A glutamate on one strand of the target, an IPExxxVDY family protein from Flavobacteriia, sits right under the starting nanobody's CDR2 loop. CDR3 lies against a hydrophobic patch that includes the target's C-terminus, and the framework meets its N-terminal segment.

Target sequence: MTKVLSLGFEFEHDYTLIAINSTLEDYRLAYLLNREFNIRLNCQPEGLSFKDKNCTFTFFDYECSSSFSSWSLLANKLIYTSVSINANDLFKEESKINYLINEKKEIDYFLKINGETEFDEFQLIKKIKSIKGVITSFNVIPQTLKSKDYLIF

Starting nanobody: EVQLVESGGGLVQPGGSLRLSCAASGFTFSDYYMSWVRQAPGKGLEWIGTIRRAGFPLYNPSLKSLVTISRDNSKNTLYLQMNSLRAEDTATYYCAAQKGIYPIPYIDAMDYWGQGTTVTVSS

Predicted complex (target, then binder):
């Protein structure tokens, strides 16, 4: 993971990071978050790309220039299909999973907030847990993550 | 043809301030994340910061208190404001553009680079 910090400095990671476990699809969760917090999370067509993972994760983002803040909704899982042909011309199809934060495979989504909002962490979690389809939600201290460099964006 | 052209470099005294500009052409500026990177003489590249499409910036923590990055999408221009300049801020300053979001210190992600403008901080 050190490849993502090629310039050799320690990033502060002073943003708020909230885990959300939910069976909701990403765009439905984004919609409900938009309504709950009066924000405009929007799917980023380029996604969140990583060369060392050779993949792109779904990324919803909202920048508020008036409050100088940003909100990002990130799916922790990327499920993809690989297809191969063996020596007998038989197709082999496998489902594979890439994780954005590999040490937290149990987490479905992360909500990352840079800057200040009108809500403290307890208010954020309480409001998120009230959303129908959210199973649970809790604060994550980014500095405790081994994979935290993937969250520098 | 894509071009990124930095300007505003020059000689400045220690403690002074300087504003650099990067004029962009040949691509849709508002679709790109923009970065400032510098290289002191005889040193490697040092990332200064990256600004998102709508203007939310991220900074190298060691430079955060000294610099402000902004952009004007209507003018296709990126800016770097530097304050309280020191001799160690002497460097060539480059702007760079990337369309996808990679971890920001990941210099290999840049699609386009400018030719640089030189800042010298000297008594």

All the structures and binding outcomes here are computed, and none comes from an experiment. Numbering runs sequentially along each chain rather than following an antibody scheme, and the glutamate in question is the target's Glu63. Each variant carries replacements in the nanobody and is compared with its parent, the best design up to that point.

## Variant 1: F56Y and Y106E

With F56Y and Y106E, predicted binding is about the same, so the parent stays. In CDR2, Phe56 lies against the target's Glu63, Phe68, Ser69, Ser70 and Asn114. Tyrosine, a similar ring, keeps much of that packing and the backbone hydrogen bond to Glu63. In CDR3, Tyr106 only grazes the target, while Glu106 rests against its Lys3.

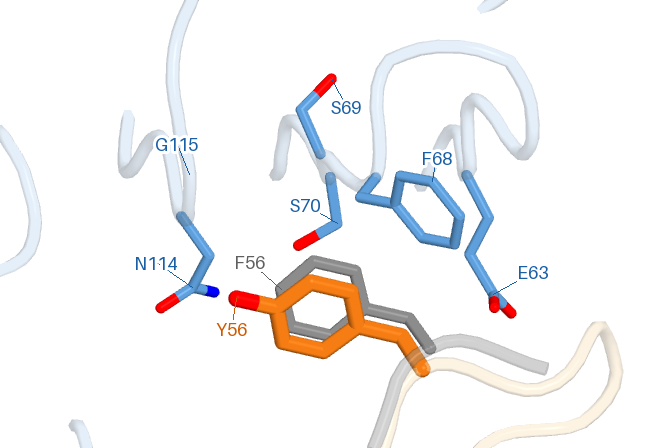
F56Y beside target Glu63, Phe68 and Asn114, with the old side chain in gray, the new one in orange and target residues in blue. The close-ups each come from a single predicted structure, whose polar contacts are dashed; some don't hold up in repeat predictions, and the text doesn't count them.

## Variant 2: L58I and I104V

L58I and I104V leave predicted binding essentially level and are not kept. Either side chain at CDR2 position 58 covers the target's Phe11 and Phe153. In CDR3, Val104 still touches target Ile152 and adds Leu7, but lacks the main-chain hydrogen bond that Ile104 makes to Ile152.

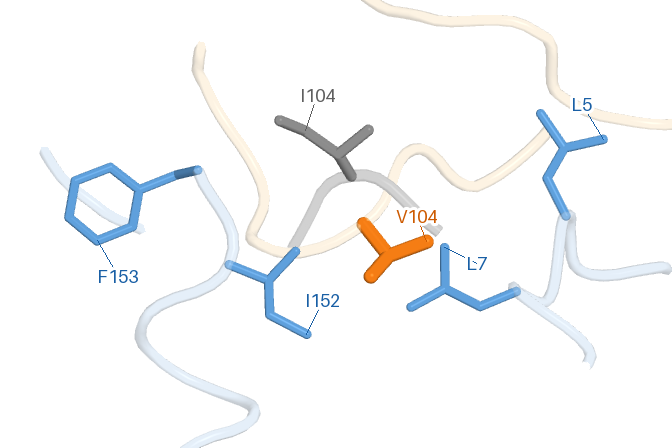
I104V with target Leu7, Ile152 and Phe153.

## Variant 3: F56L

The F56L variant is predicted to bind about as tightly as the parent, which remains in place. Leucine reaches only Phe68 and Ser70 on the target. The backbone hydrogen bonds from binder positions 55 and 56 to Glu63 disappear, as does the bond from Arg52 to target Phe153. The contacts don't explain why this costs so little.

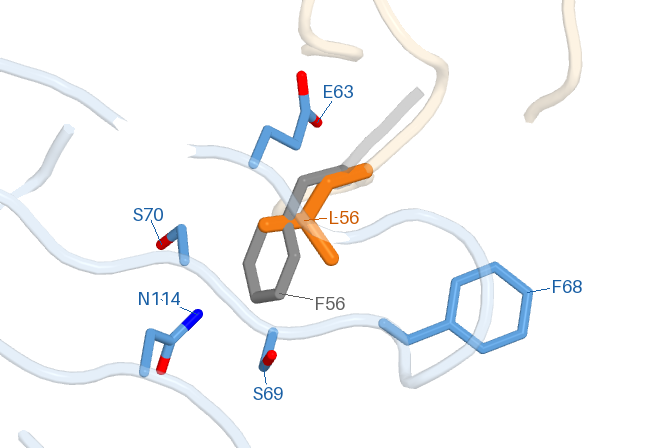
F56L near target Glu63, Phe68 and Ser70.

## Variant 4: F56G and Y106T

Combining F56G with Y106T makes no real difference to predicted binding, and neither is carried forward. Glycine gives up nearly all the ring's packing, while Thr106 meets target Lys3. Meanwhile, the binder's Arg52 loses its salt bridge to target Asp61, and neighbouring Arg53 pairs with both Asp61 and Glu63. That exchange may offset the missing ring.

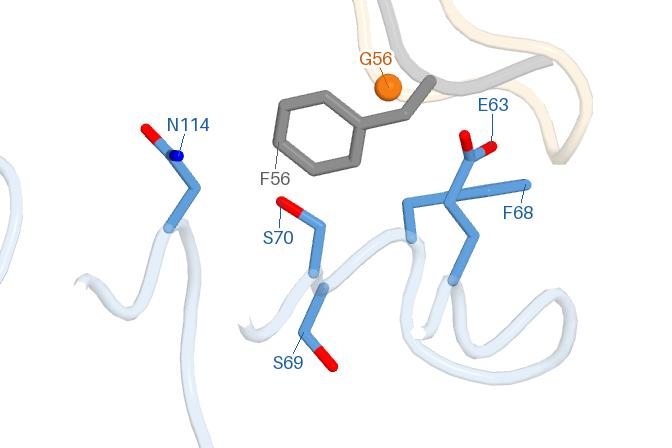
F56G with target Glu63, Phe68 and Asn114.

## Variant 5: P103I

With P103I, the nanobody is predicted to bind more weakly, so the parent stands. Pro103 in CDR3 rests on target Phe50, and isoleucine extends that contact to Asp149, Tyr150 and Phe153. Over in CDR2, however, Gly55 loses its hydrogen bond to target Glu63 and Phe56 comes off Ser70. Fitting the larger residue may unsettle the other loop in this parent.

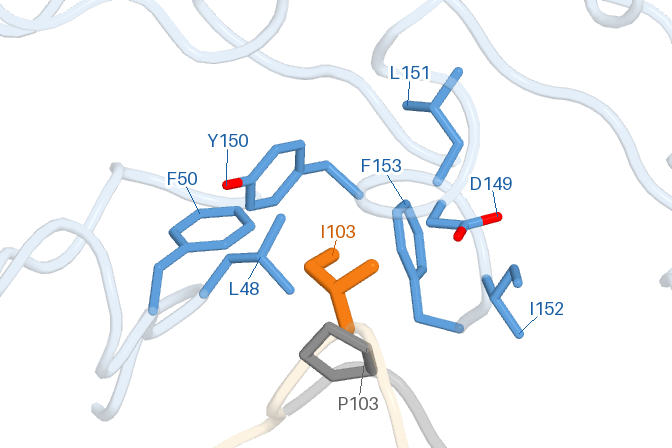
P103I among target Phe50, Asp149, Tyr150 and Phe153.

## Variant 6: R52Q and I101Y

The variant carrying R52Q and I101Y is predicted to bind more tightly and becomes the parent. Arg52 pairs with target Asp61 but also sits near the positive charge of Lys112. Neutral Gln52 hydrogen-bonds to Ser70 instead, while the binder's Arg53 forms salt bridges with Asp61 and Glu63. Tyr33 in CDR1 also bonds to Glu63, although the backbone at positions 55 and 56 no longer does.

In CDR3, Ile101 touches target Phe59 and Phe153, whereas Tyr101 meets Gln44, Leu48 and Phe59 and makes a main-chain hydrogen bond with Ser49. Better charge placement is a plausible explanation, but either replacement could be responsible.

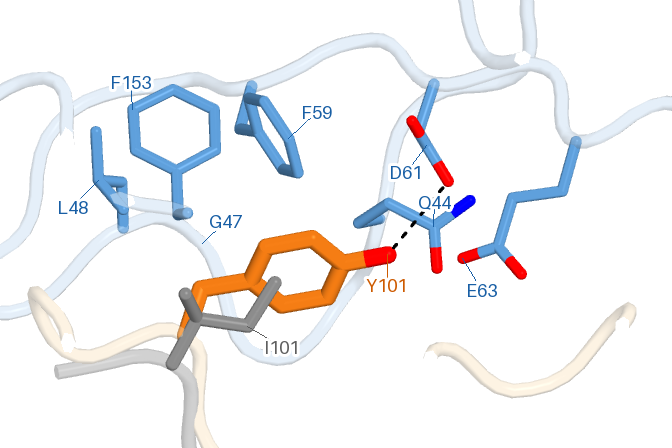
I101Y with target Gln44, Leu48, Phe59 and Phe153.

## Variant 7: R53K

R53K gives a design predicted to bind far more weakly, and it is dropped. Arg53 bridges the target's Asp61 and Glu63, but the lysine variant cannot be placed reliably, so its contacts are unknown. Since both residues are positive, charge alone seems insufficient. Arginine's broad guanidinium group can probably span neighbouring carboxylates better than lysine's amine.

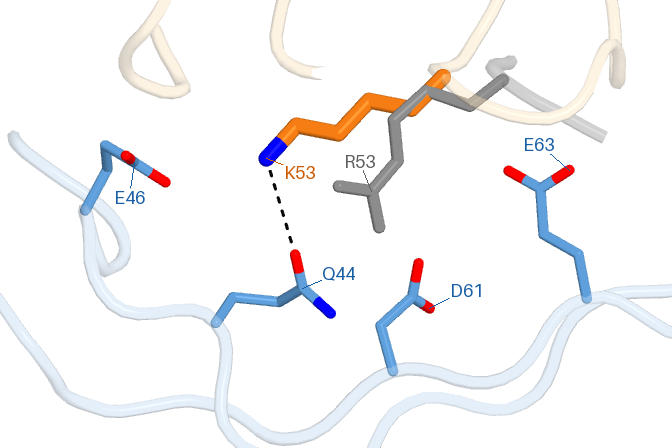
R53K next to target Asp61 and Glu63.

## Variant 8: Y101V

After Y101V, the nanobody is predicted to bind more tightly, making this the new parent. Valine retains the target's Leu48 and Phe59 and the main-chain bond with Ser49, and trades Gln44 for Phe153. Elsewhere, the binder's Phe56 slips off Phe68. A compact, nonpolar side chain appears to suit this largely hydrophobic spot better than a bulky phenol.

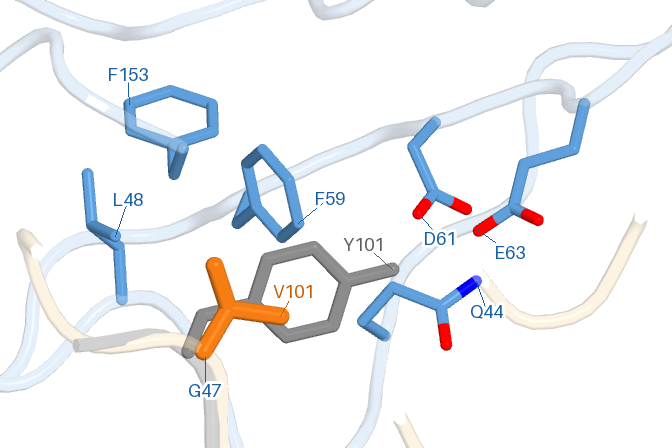
Y101V surrounded by target Leu48, Phe59 and Phe153.

## Variant 9: F56S and I104V

With F56S and I104V, the design is predicted to bind much more weakly and is set aside. Ser56 hydrogen-bonds to the backbone of target Phe68, in place of the ring's packing on Asn114 and Gly115. Val104 preserves the packing and main-chain bond with Ile152. That makes serine the likelier culprit, though it is not tested alone. The starting design tolerates even glycine here, so any need for the ring would depend on the parent.

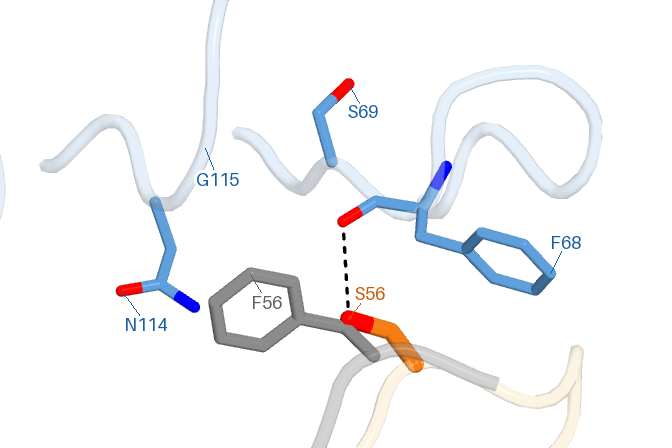
F56S beside target Phe68, Asn114 and Gly115.

## Variant 10: P103I and I104V

Together, P103I and I104V yield a variant predicted to bind more tightly, and both are carried forward. Pro103 lies on target Phe50 and Tyr150. Ile103 instead takes over the packing and main-chain hydrogen bond with Ile152 from position 104, leaving Val104 without a lasting contact. The binder's Val101 lets go of Leu48 and Ser49, while Phe56 regains Phe68.

Unlike proline, isoleucine has a backbone NH to donate, which may favor this shifted pairing. P103I alone is unfavorable in the starting design, so its effect seems to depend on Val104, the earlier replacements, or both.

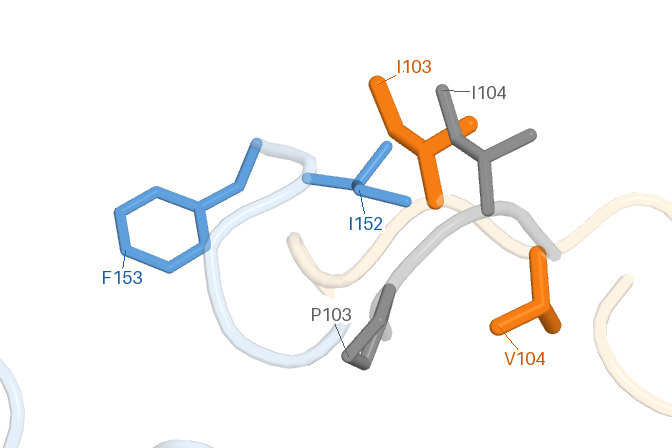
P103I and I104V at target Ile152 and Phe153, with the old binder overlaid on the new pose.

## Variant 11: F56K and K99E

F56K plus K99E is predicted to bind far more weakly, so the parent is retained. Phe56 covers target Phe68, Asn114 and Gly115, and Lys99 in CDR3 just brushes Glu46. No dependable pose emerges for the variant. Burying a charge where the ring sits could be costly, as could bringing an acid near Glu46.

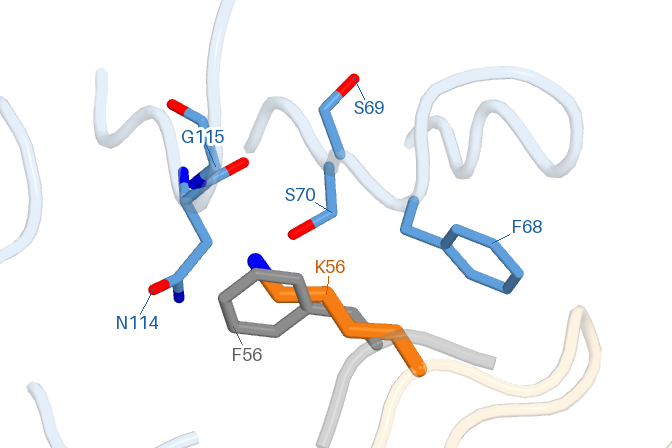
F56K with target Phe68, Asn114 and Gly115.

## Variant 12: R53Y and P105M

The R53Y and P105M variant is also predicted to bind much more weakly and is discarded. Its placement is too uncertain to read contacts from. Tyrosine cannot reproduce Arg53's salt bridges to target Asp61 and Glu63, and methionine removes a rigid CDR3 proline that leans on Phe9. Both losses may contribute.

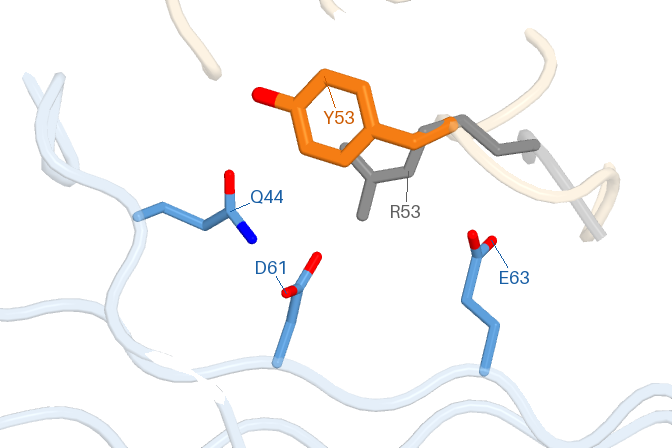
R53Y near target Gln44, Asp61 and Glu63.

## Variant 13: F56Q and Y102F

Pairing F56Q with Y102F produces a nanobody predicted to bind far more weakly, and neither is kept. The parent's Tyr102 nestles among target Phe50, Asp149, Tyr150 and Ile152 and hydrogen-bonds to the Asp149 backbone. Phenylalanine lacks the hydroxyl for that bond, and Gln56 removes the ring that meets target Phe68. The variant has no trustworthy pose, and the two effects cannot be separated.

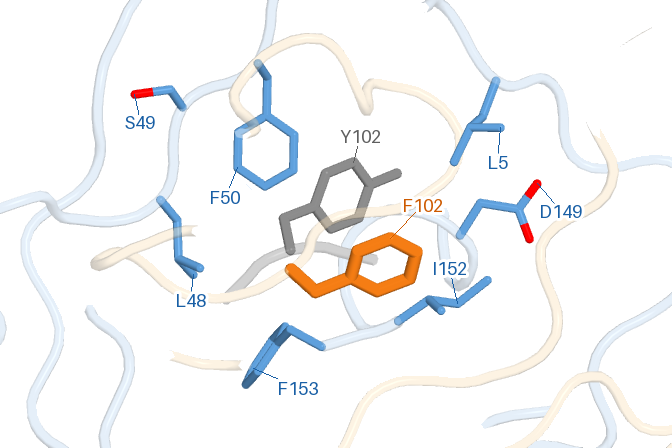
Y102F among target Phe50, Asp149 and Ile152.

## Variant 14: A54G and P105G

With A54G and P105G, the design is predicted to bind more weakly, leaving the parent unchanged. Gly54 keeps the backbone hydrogen bond to target Glu63 but loses alanine's packing on Glu63 and Ser65. Gly105 gives up Phe9 and only skims Leu5, and the binder's Tyr102 parts from Ile152. Reduced packing and more flexible loops are both plausible causes.

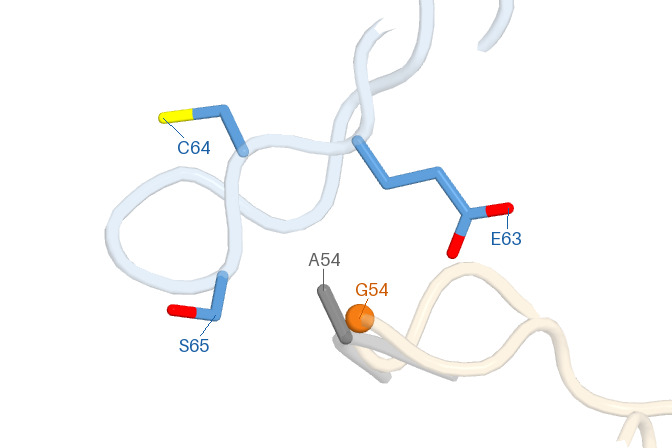
A54G alongside target Glu63, Cys64 and Ser65.

## Variant 15: I103P

The reversion I103P is predicted to bind more weakly, so isoleucine stays. The pose shifts as proline returns to target Phe50 and Tyr150, without the packing and main-chain bond to Ile152. The binder's Tyr102 also loses Phe50. Because Val104 is held constant, this comparison shows that Ile103 itself is favored in this parent.

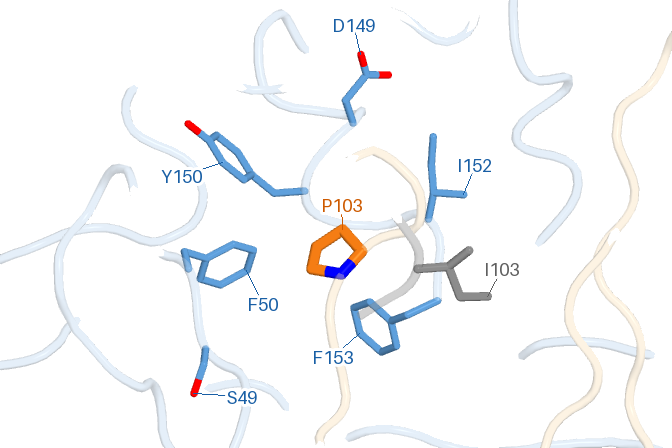
I103P with target Phe50, Tyr150 and Ile152.

## Variant 16: Y33N and Y106V

Y33N and Y106V give a variant predicted to bind much more weakly, and it is not adopted. In the parent, Tyr33 hardly reaches target Glu63, and Tyr106 only grazes Val4 and Leu5. These light contacts don't account for the drop, and the variant cannot be positioned with confidence. One or both tyrosines might support the binder's own loops.

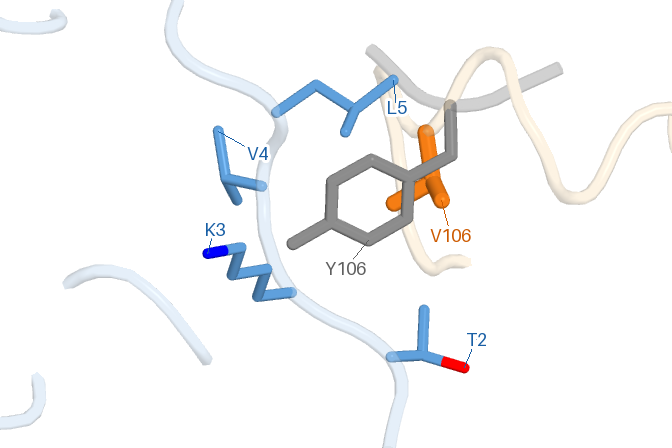
Y106V beside target Lys3, Val4 and Leu5.

## Variant 17: R53K and F56Y

With R53K and F56Y, the nanobody is predicted to bind far more weakly, and the parent holds. Lys53 still touches target Glu63 and hydrogen-bonds to Gln44, but the salt bridges are gone. Tyr56 preserves the ring's packing and adds a bond to the Gly115 backbone, while the binder's Tyr102 loses hold of Asp149. Given the outcome of R53K alone in variant 7, lysine is the main suspect.

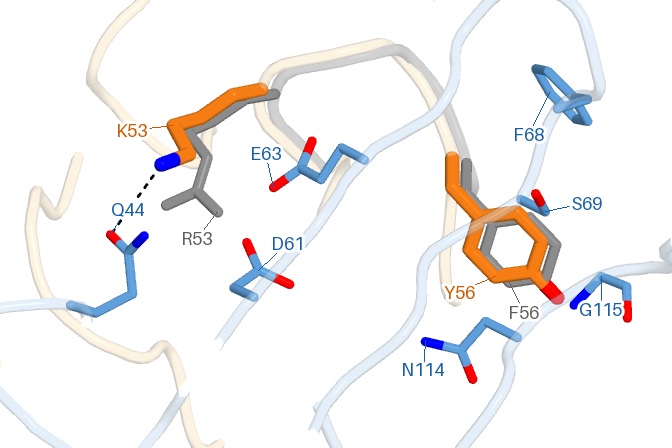
R53K and F56Y with target Asp61, Glu63, Phe68 and Gly115.

## What this target wants

The best design is variant 10, which is predicted to bind far more tightly than the starting nanobody. Its net replacements are R52Q, I101V, P103I and I104V, and its interface is modelled with moderate confidence.

Final nanobody: EVQLVESGGGLVQPGGSLRLSCAASGFTFSDYYMSWVRQAPGKGLEWIGTIQRAGFPLYNPSLKSLVTISRDNSKNTLYLQMNSLRAEDTATYYCAAQKGVYIVPYIDAMDYWGQGTTVTVSS

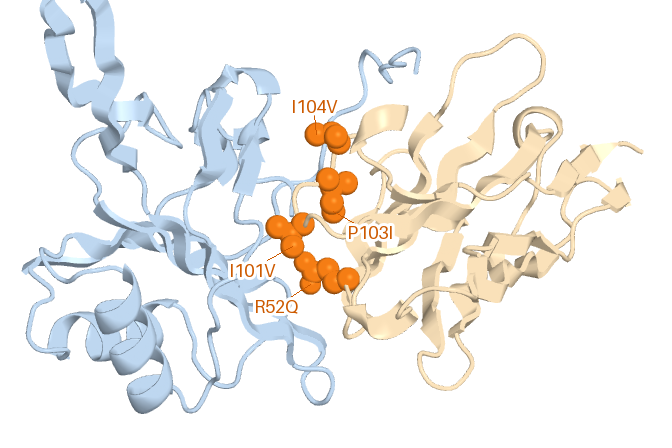
The final complex, with the target in pale blue, the binder in pale orange and side chains that differ from the start as orange spheres.

In CDR2, the predictions favor arginine at 53, facing the target's Asp61 and Glu63. It is accompanied by neutral Gln52 and small Ala54, neither tested in isolation. Phenylalanine is the safest choice at 56. The starting design is indifferent to it, but every later variant that replaces it fares much worse, always with a second replacement present.

In CDR3, the predictions favor a compact hydrophobic residue at 101 against target Phe59, and isoleucine at 103, alongside Val104, pairing with the backbone of target Ile152. Tyr102 against the target's C-terminal patch and Pro105 against its Phe9 look worth preserving, though the evidence comes from paired replacements.

The clearest thing to avoid is lysine in place of Arg53. The predictions also argue against polar side chains at 56 in the later parents, glycines at both 54 and 105, and removing Tyr33 and Tyr106 together, however little those two seem to touch the target.